Q: A phenylalanine sits near the start of a helix in the target, an ANTAR domain-containing protein from Micromonosporaceae, with aliphatic side chains and arginines nearby.

The target sequence: MSTTTLSKSAATPQRLRSAVKRRTTFDTARAEALFASRLQPSDQPTAVQVRAAITVTLHALGIRGCAARLAEETGEHPEASARRMSWAIAVIRSM

The starting minibinder: SELRELKLEAAQFKEIMEGFPNFSEEERKELIKEIEELIKKAGIDPKKAEKIKKEAEKVYKETGDLEKAERVYLDKLIDLVLKSLQ

The predicted pose of the binder on its target:
Amino acid sequence: MSTTTLSKSAATPQRLRSAVKRRTTFDTARAEALFASRLQPSDQPTAVQVRAAITVTLHALGIRGCAARLAEETGEHPEASARRMSWAIAVIRSM
Amino acid sequence: SELRELKLEAAQFKEIMEGFPNFSEEERKELIKEIEELIKKAGIDPKKAEKIKKEAEKVYKETGDLEKAERVYLDKLIDLVLKSLQ
């Protein structure tokens, strides 16, 4: 008996958006753009590098493209995506 | 430097504005607040920002289109920040 009902514990992208500090609505857009960027937490990027990556990614994908990338990645890799989105939110809050 | 970070923030808002036609009324109100805060952070002369606001009010009076007036207002404020960093 190794087959189990799938857990409902995976975080949804919409709940992650509502967890973003509500200083501004568009901090969510920035966090999603950072999520969609090529930067990795291990890069330990500076604030300047983060802002540049956000601008480049928003230019390439737009707000809706970044949100779509997040939704796609969350569907494929929900736990990894939640961790990466938590990282992105934390970076935006620290700026 | 602080000026570099403000320039990057303005550039981000410029990209965010590409989605403006799809924003809700609530999103437009919050965007206005954020860009007005950017103007304050950039230390821009309030008289210059007030001139832009009056230009946008004129667009509203002439067209009856609030969304168009808000677009004009925000685009000009963002450009003002970018010009001030030259």

How do they meet?

A: All structures and binding effects here are computed, not measured. That phenylalanine, target F26, touches binder I16, L31 and E34. The binder's first helix also runs along target V48, R51, I54, T55, L58 and H59. Each design modifies the incumbent, the best so far.

Q: In the binder's first helix, Q12 hydrogen-bonds to target R30 and the R51 backbone, E15 touches L58 and H59, and I16 touches F26, L58 and I63. Is predicted binding preserved, improved or reduced following Q12E/E15A/I16F?

A: Greatly improved, so this becomes the incumbent. E12 forms salt bridges with target R30 and R51, A15 keeps L58, and F16 adds A29 and R30. Charge pairing and fuller hydrophobic packing probably help, though no replacement can be credited alone.

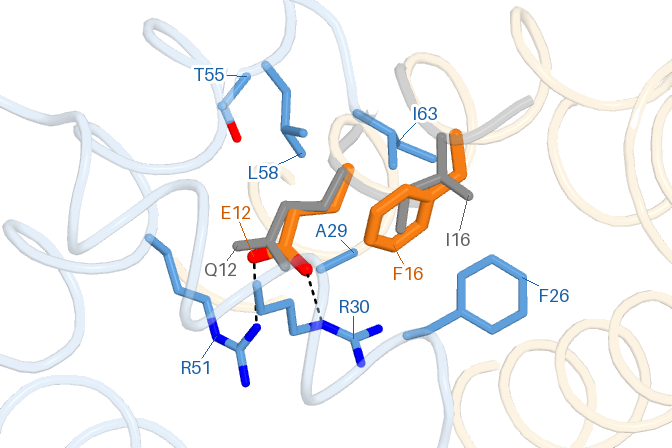
I16F and Q12E near target F26, R30 and R51, with old side chains gray, new ones orange and target residues blue. The close-ups each come from a single predicted structure, whose polar contacts are dashed; the description keeps to bonds found in a majority of the models.

Q: Binder F16 now lies against target F26, A29, R30, L58 and I63. Does F16K hurt or help in the predictions?

A: It hurts badly, leaving no reliable binding arrangement. Lysine likely puts a positive charge into a greasy patch beside target R30.

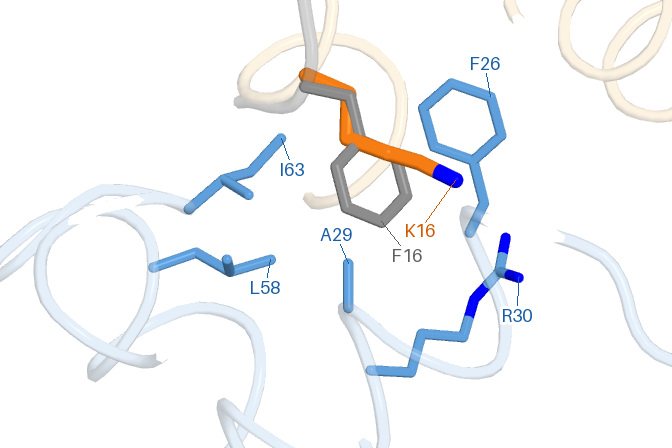
F16K overlaid on the incumbent's pose, near target F26, L58 and I63.

Q: F23, in a binder loop, touches target F26 and I63. Where is F23L predicted to land relative to the incumbent?

A: Below it. Leucine keeps target F26 but loses I63, probably lacking the ring's reach.

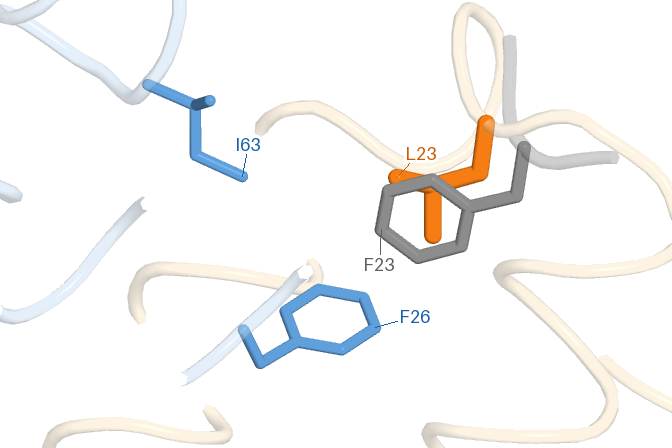
F23L beside target F26 and I63.

Q: R4, early in the binder's first helix, rests on target V48. Is R4F expected to enhance or reduce affinity?

A: It is expected to reduce it. The ring still touches V48, but the binder shifts, losing the salt bridge from its E9 to target R51 and the hydrogen bond from its E34 to T24. Extra hydrophobicity apparently does not compensate.

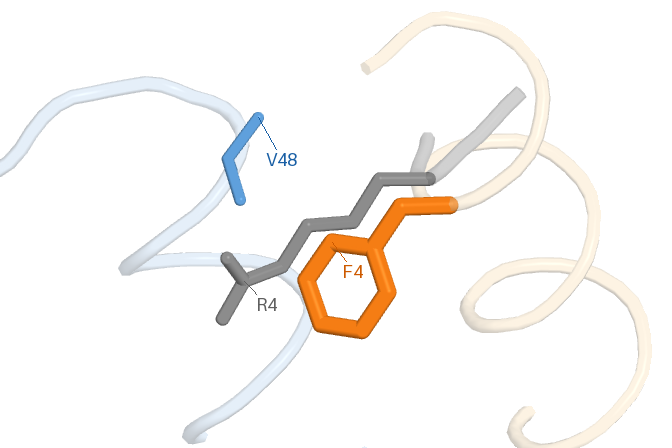
R4F beside target V48, with the earlier binder overlaid on the new pose.

Q: Binder A15 touches target L58. Is modelled binding preserved, improved or reduced following A15G?

A: Reduced. Glycine makes no lasting contact. Removing the methyl group likely costs packing and loosens the helix.

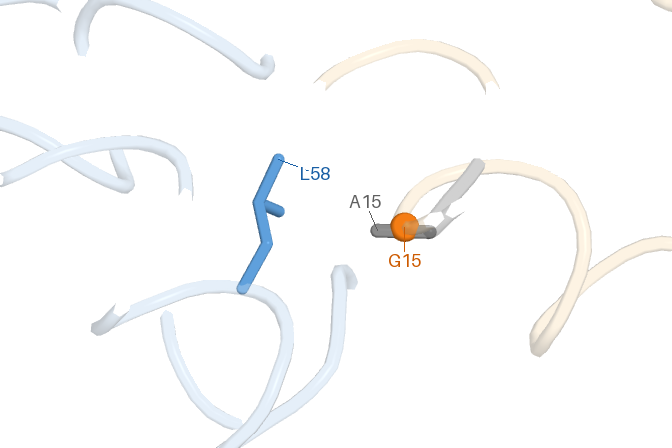
A15G beside target L58.

Q: Binder E12 pairs with target R30 and R51, F16 fills the patch beside F26, and K33, in the second helix, has no lasting contact. Does E12A/F16Q/K33F hurt or help predicted binding?

A: It hurts greatly, and no dependable pose emerges. Losing both the acid and the ring is a plausible cause, but the effects cannot be separated.

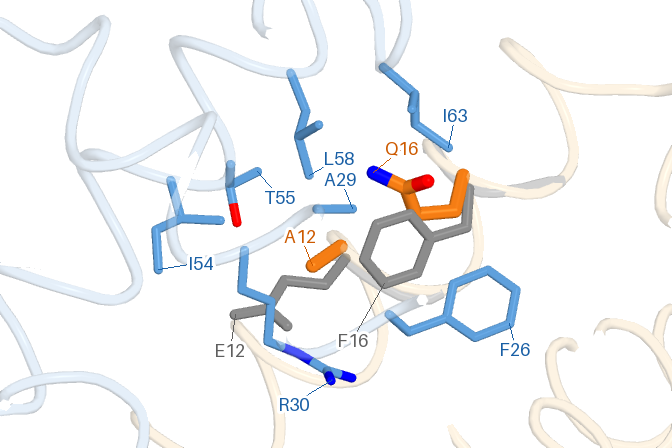
F16Q and E12A overlaid on the incumbent's pose, near target F26, R30 and L58.

Q: E12L/F16W/E30Q changes the same acid and ring, plus binder E30, which hydrogen-bonds to target T25 from the second helix. Where does it land in the predictions?

A: Far below the incumbent, with its placement uncertain. Leucine cannot form salt bridges and tryptophan may be too bulky, though neither is tested alone.

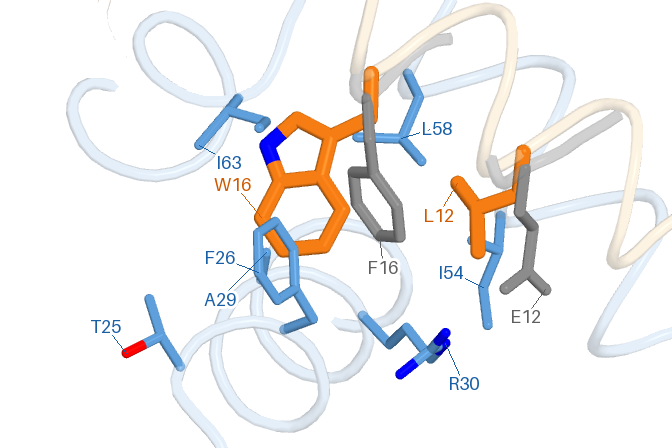
F16W and E12L overlaid on the incumbent's pose, near target F26, R30 and I54.

Q: E12V/F23I/K33N alters the binder's arginine-pairing acid, its loop ring on target F26 and I63, and a lysine without steady contacts. Is it expected to enhance or reduce affinity?

A: A large reduction is expected, with no convincing pose. Valine removes the charge and isoleucine may share leucine's short reach, so several losses could contribute.

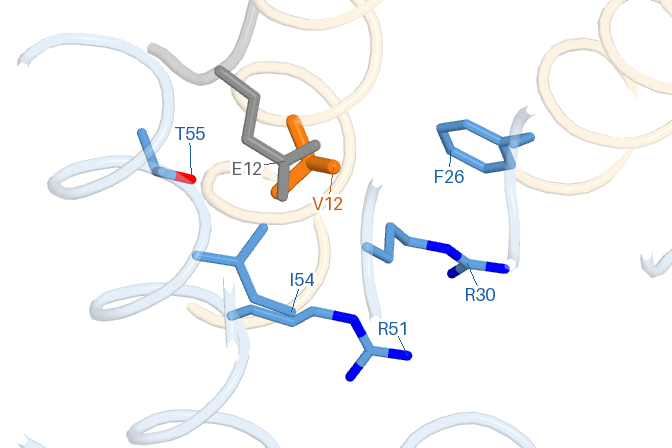
E12V near target R30, R51 and I54.

Q: Back to binder A15, against target L58. Is predicted binding preserved, improved or reduced following A15P?

A: Improved, making this the incumbent. P15 touches both target L58 and H59, the backbone of binder A11 hydrogen-bonds to H59, and E12 adds packing against R30 and L58. Proline usually disrupts helices, but here its compact ring may add useful surface and reshape the backbone favorably.

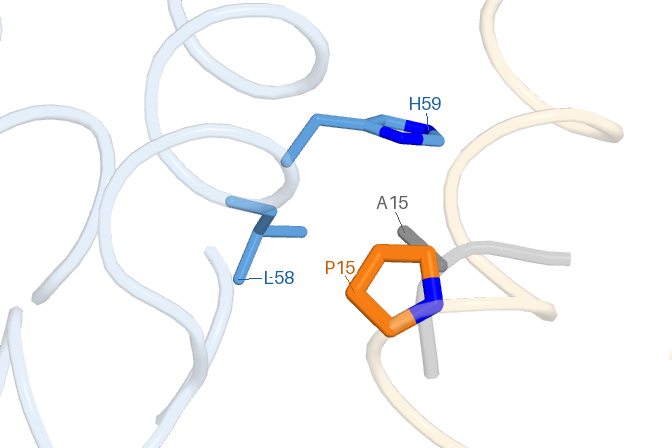
A15P beside target L58 and H59.

Q: G19, in the binder's first helix, has no persistent target contact. Does G19Q hurt or help in the model?

A: It hurts. Glutamine reaches target I63, but the hydrogen bonds from binder A11 to H59 and E34 to T24 disappear. The added bulk may disturb the fit.

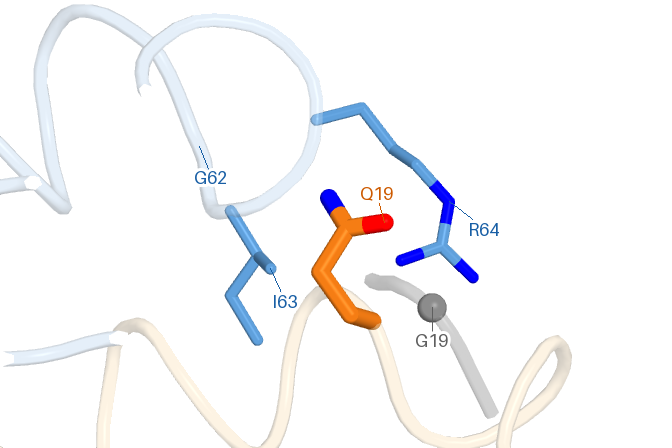
G19Q near target G62, I63 and R64.

Q: Binder E12 pairs with target R30 and R51 while touching I54 and L58. Where is E12S predicted to land against the incumbent?

A: Far below it. The binder shifts, and serine only grazes target T55 and L58. This single replacement suggests that glutamate's charge and length together anchor the interface.

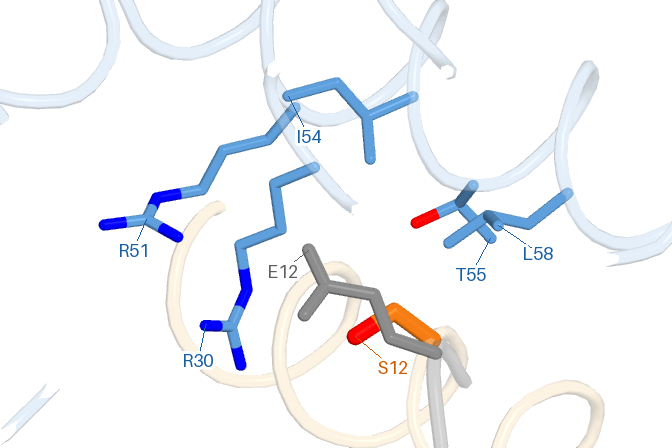
E12S near target R30, R51, T55 and L58.

Q: Binder E18 and G19 lack steady contacts. E34, in the second helix, hydrogen-bonds to target T24 and pairs with R30, though close to the like-charged D27. Is E18K/G19Q/E34W expected to enhance or reduce affinity?

A: It is expected to reduce it sharply. K18 finds no partner, Q19 touches target I63, and W34 lies against R23, F26 and R30. That packing apparently cannot offset the lost polar bonds, although G19Q is unfavorable even alone.

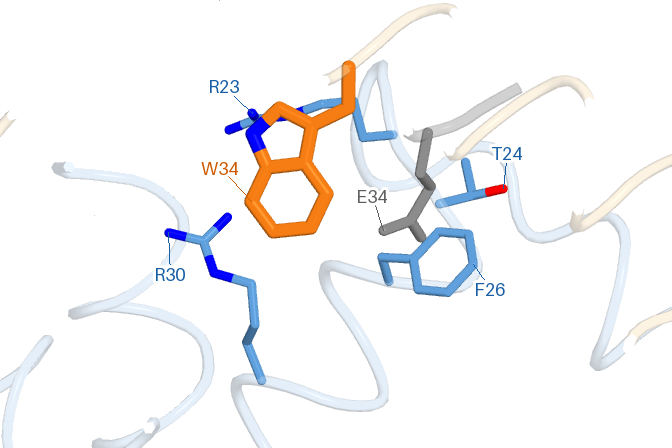
E34W near target R23, T24, F26 and R30.

Q: L3K/A11M/E34W replaces that same acid, along with binder L3, which has no regular contact, and A11, whose backbone bonds to target H59. Is computed binding preserved, improved or reduced?

A: Greatly reduced. The binder sits differently, with W34 against target F26, R30, R51, I54 and M95 and hydrogen-bonded to T55. Neither K3 nor M11 holds a contact. One well-packed residue seems a poor trade for the original arrangement.

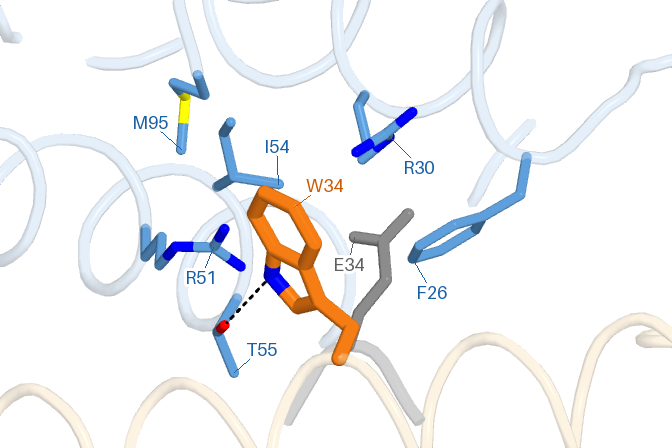
E34W near target F26, R51 and M95, with the earlier binder overlaid on the new pose.

Q: Binder E30 touches target F26 and hydrogen-bonds to T25, including its backbone. Does E30A hurt or help predicted binding?

A: It hurts. Alanine keeps the F26 contact but cannot make those hydrogen bonds, which probably explains the loss.

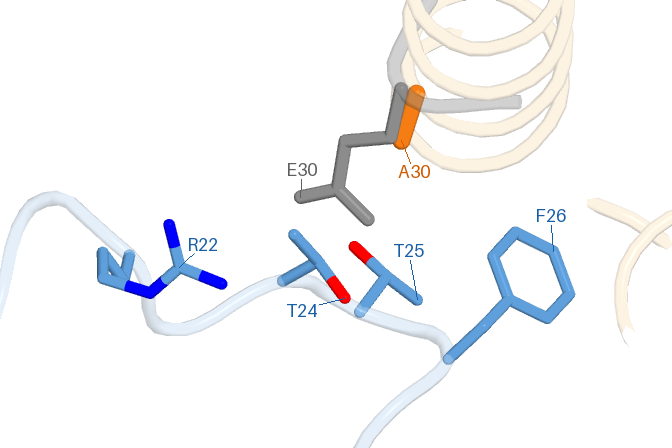
E30A near target T24, T25 and F26.

Q: In the binder, L8 touches target R51 and A52 and bonds to T55 through its backbone, E27 rests on T25 and F26, and E34 engages T24 and R30. Where does L8F/E27D/E34Q land in the predictions?

A: Far below the incumbent, without a trustworthy pose. A bulkier residue, a shorter acid and a lost charge could each contribute.

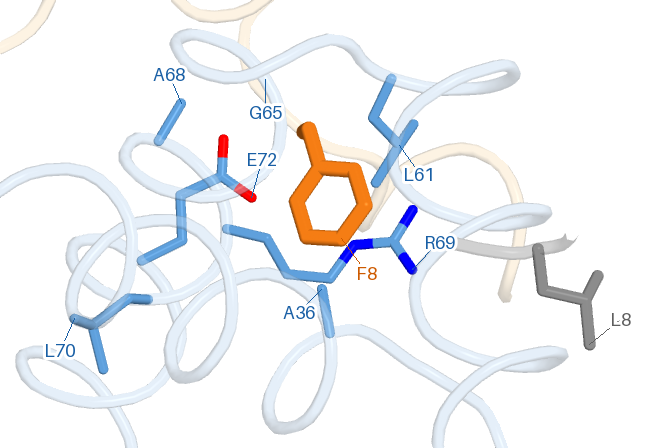
L8F overlaid on the incumbent's pose, with target L61, R69 and L70 drawn.

Q: Binder E9 touches target R51, E12 pairs with R30 and R51, and L31, in the second helix, touches F26. Is E9L/E12R/L31F expected to enhance or reduce affinity?

A: A steep reduction is expected, and the placement is unresolved. An arginine facing the target's two arginines is likely repelled, though the other replacements may matter too.

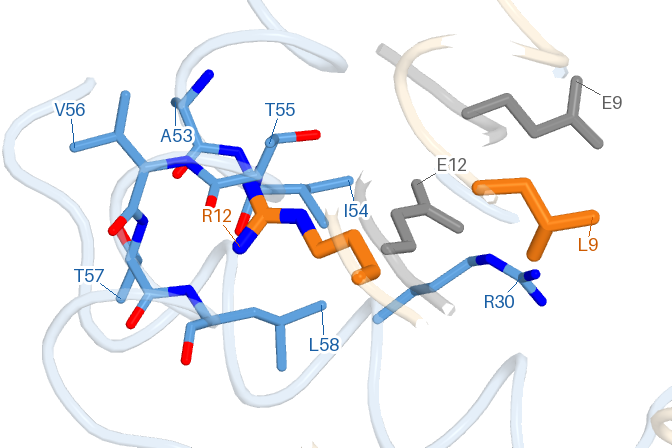
E12R and E9L overlaid on the incumbent's pose, near target R30, I54 and T55.

Q: E12N/E30V/E34A replaces the binder acids that engage target R30, R51, T25 and T24. Is predicted binding preserved, improved or reduced?

A: Greatly reduced, with no credible arrangement. Stripping these carboxylates presumably removes polar anchors from both binder helices at once.

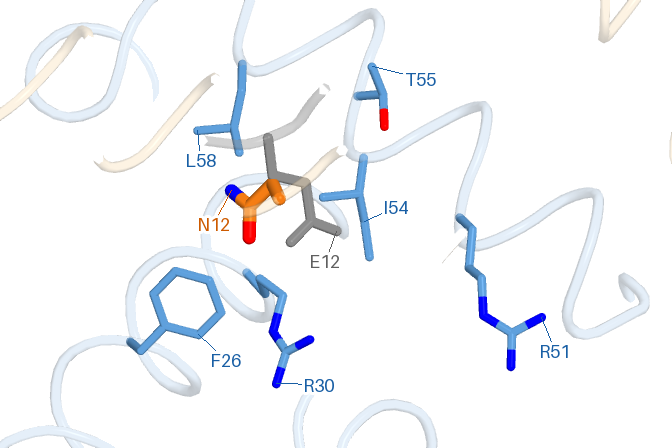
E12N near target R30, R51 and I54.

Q: E27, in the binder's second helix, lies against target T25 and F26. Does E27Y hurt or help in the model?

A: It hurts severely, and the binder cannot be placed with confidence. Tyrosine may crowd this spot, but the contacts do not establish why.

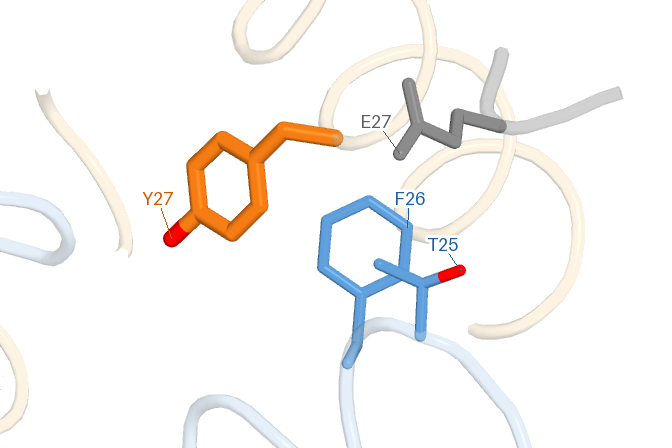
E27Y overlaid on the incumbent's pose, beside target T25 and F26.

Q: Binder L8 meets target R51, A52 and T55 from the first helix. Where is L8D predicted to land relative to the incumbent?

A: Far below it. Aspartate touches only target R51, forming no salt bridge, and binder A11 loses its bond to H59. This position seems to need nonpolar packing despite the nearby arginine.

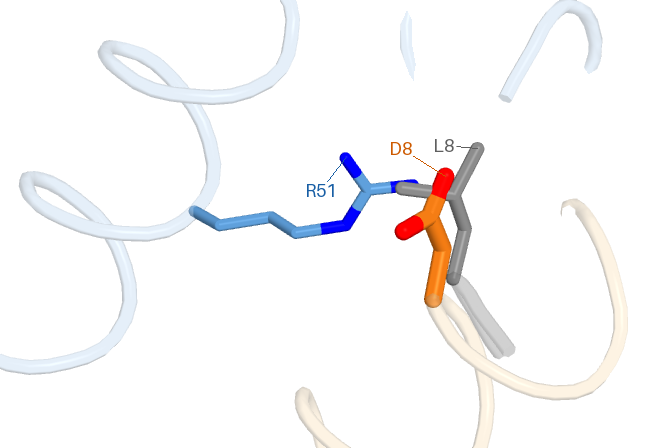
L8D beside target R51, with the earlier binder overlaid on the new pose.

Q: Which design is best overall?

A: The one carrying Q12E/E15P/I16F relative to the start. Its predicted binding is far better than the starting design's, and its interface is modelled with confidence.

Its sequence: SELRELKLEAAEFKPFMEGFPNFSEEERKELIKEIEELIKKAGIDPKKAEKIKKEAEKVYKETGDLEKAERVYLDKLIDLVLKSLQ

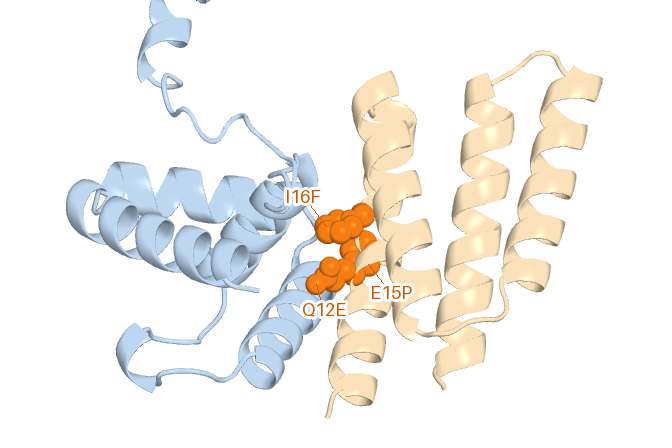
The final complex, with the target pale blue, the binder pale orange and side chains that differ from the start as orange spheres.

Q: What does this target want from a binder?

A: The predictions favor a hydrophobic center bordered by acids. Binder F16 covers target F26, L58 and I63, supported by F23 and L31 around F26. Glutamate at binder position 12 pairs with target R30 and R51. Leucine suits position 8, against R51 and A52, and proline beats alanine at 15, against L58 and H59. On the second helix, E27 packs against target T25 and F26, E30 hydrogen-bonds to T25, and E34 engages T24 and R30, although E34 is never replaced alone.

The predictions argue against lysine at binder position 16, aspartate at 8, glycine at 15, and trimming E12, F23 or E30. They also disfavor phenylalanine at 4, glutamine at 19 and tyrosine at 27. A new contact appears to be worth little if it costs the existing salt bridges and hydrogen bonds.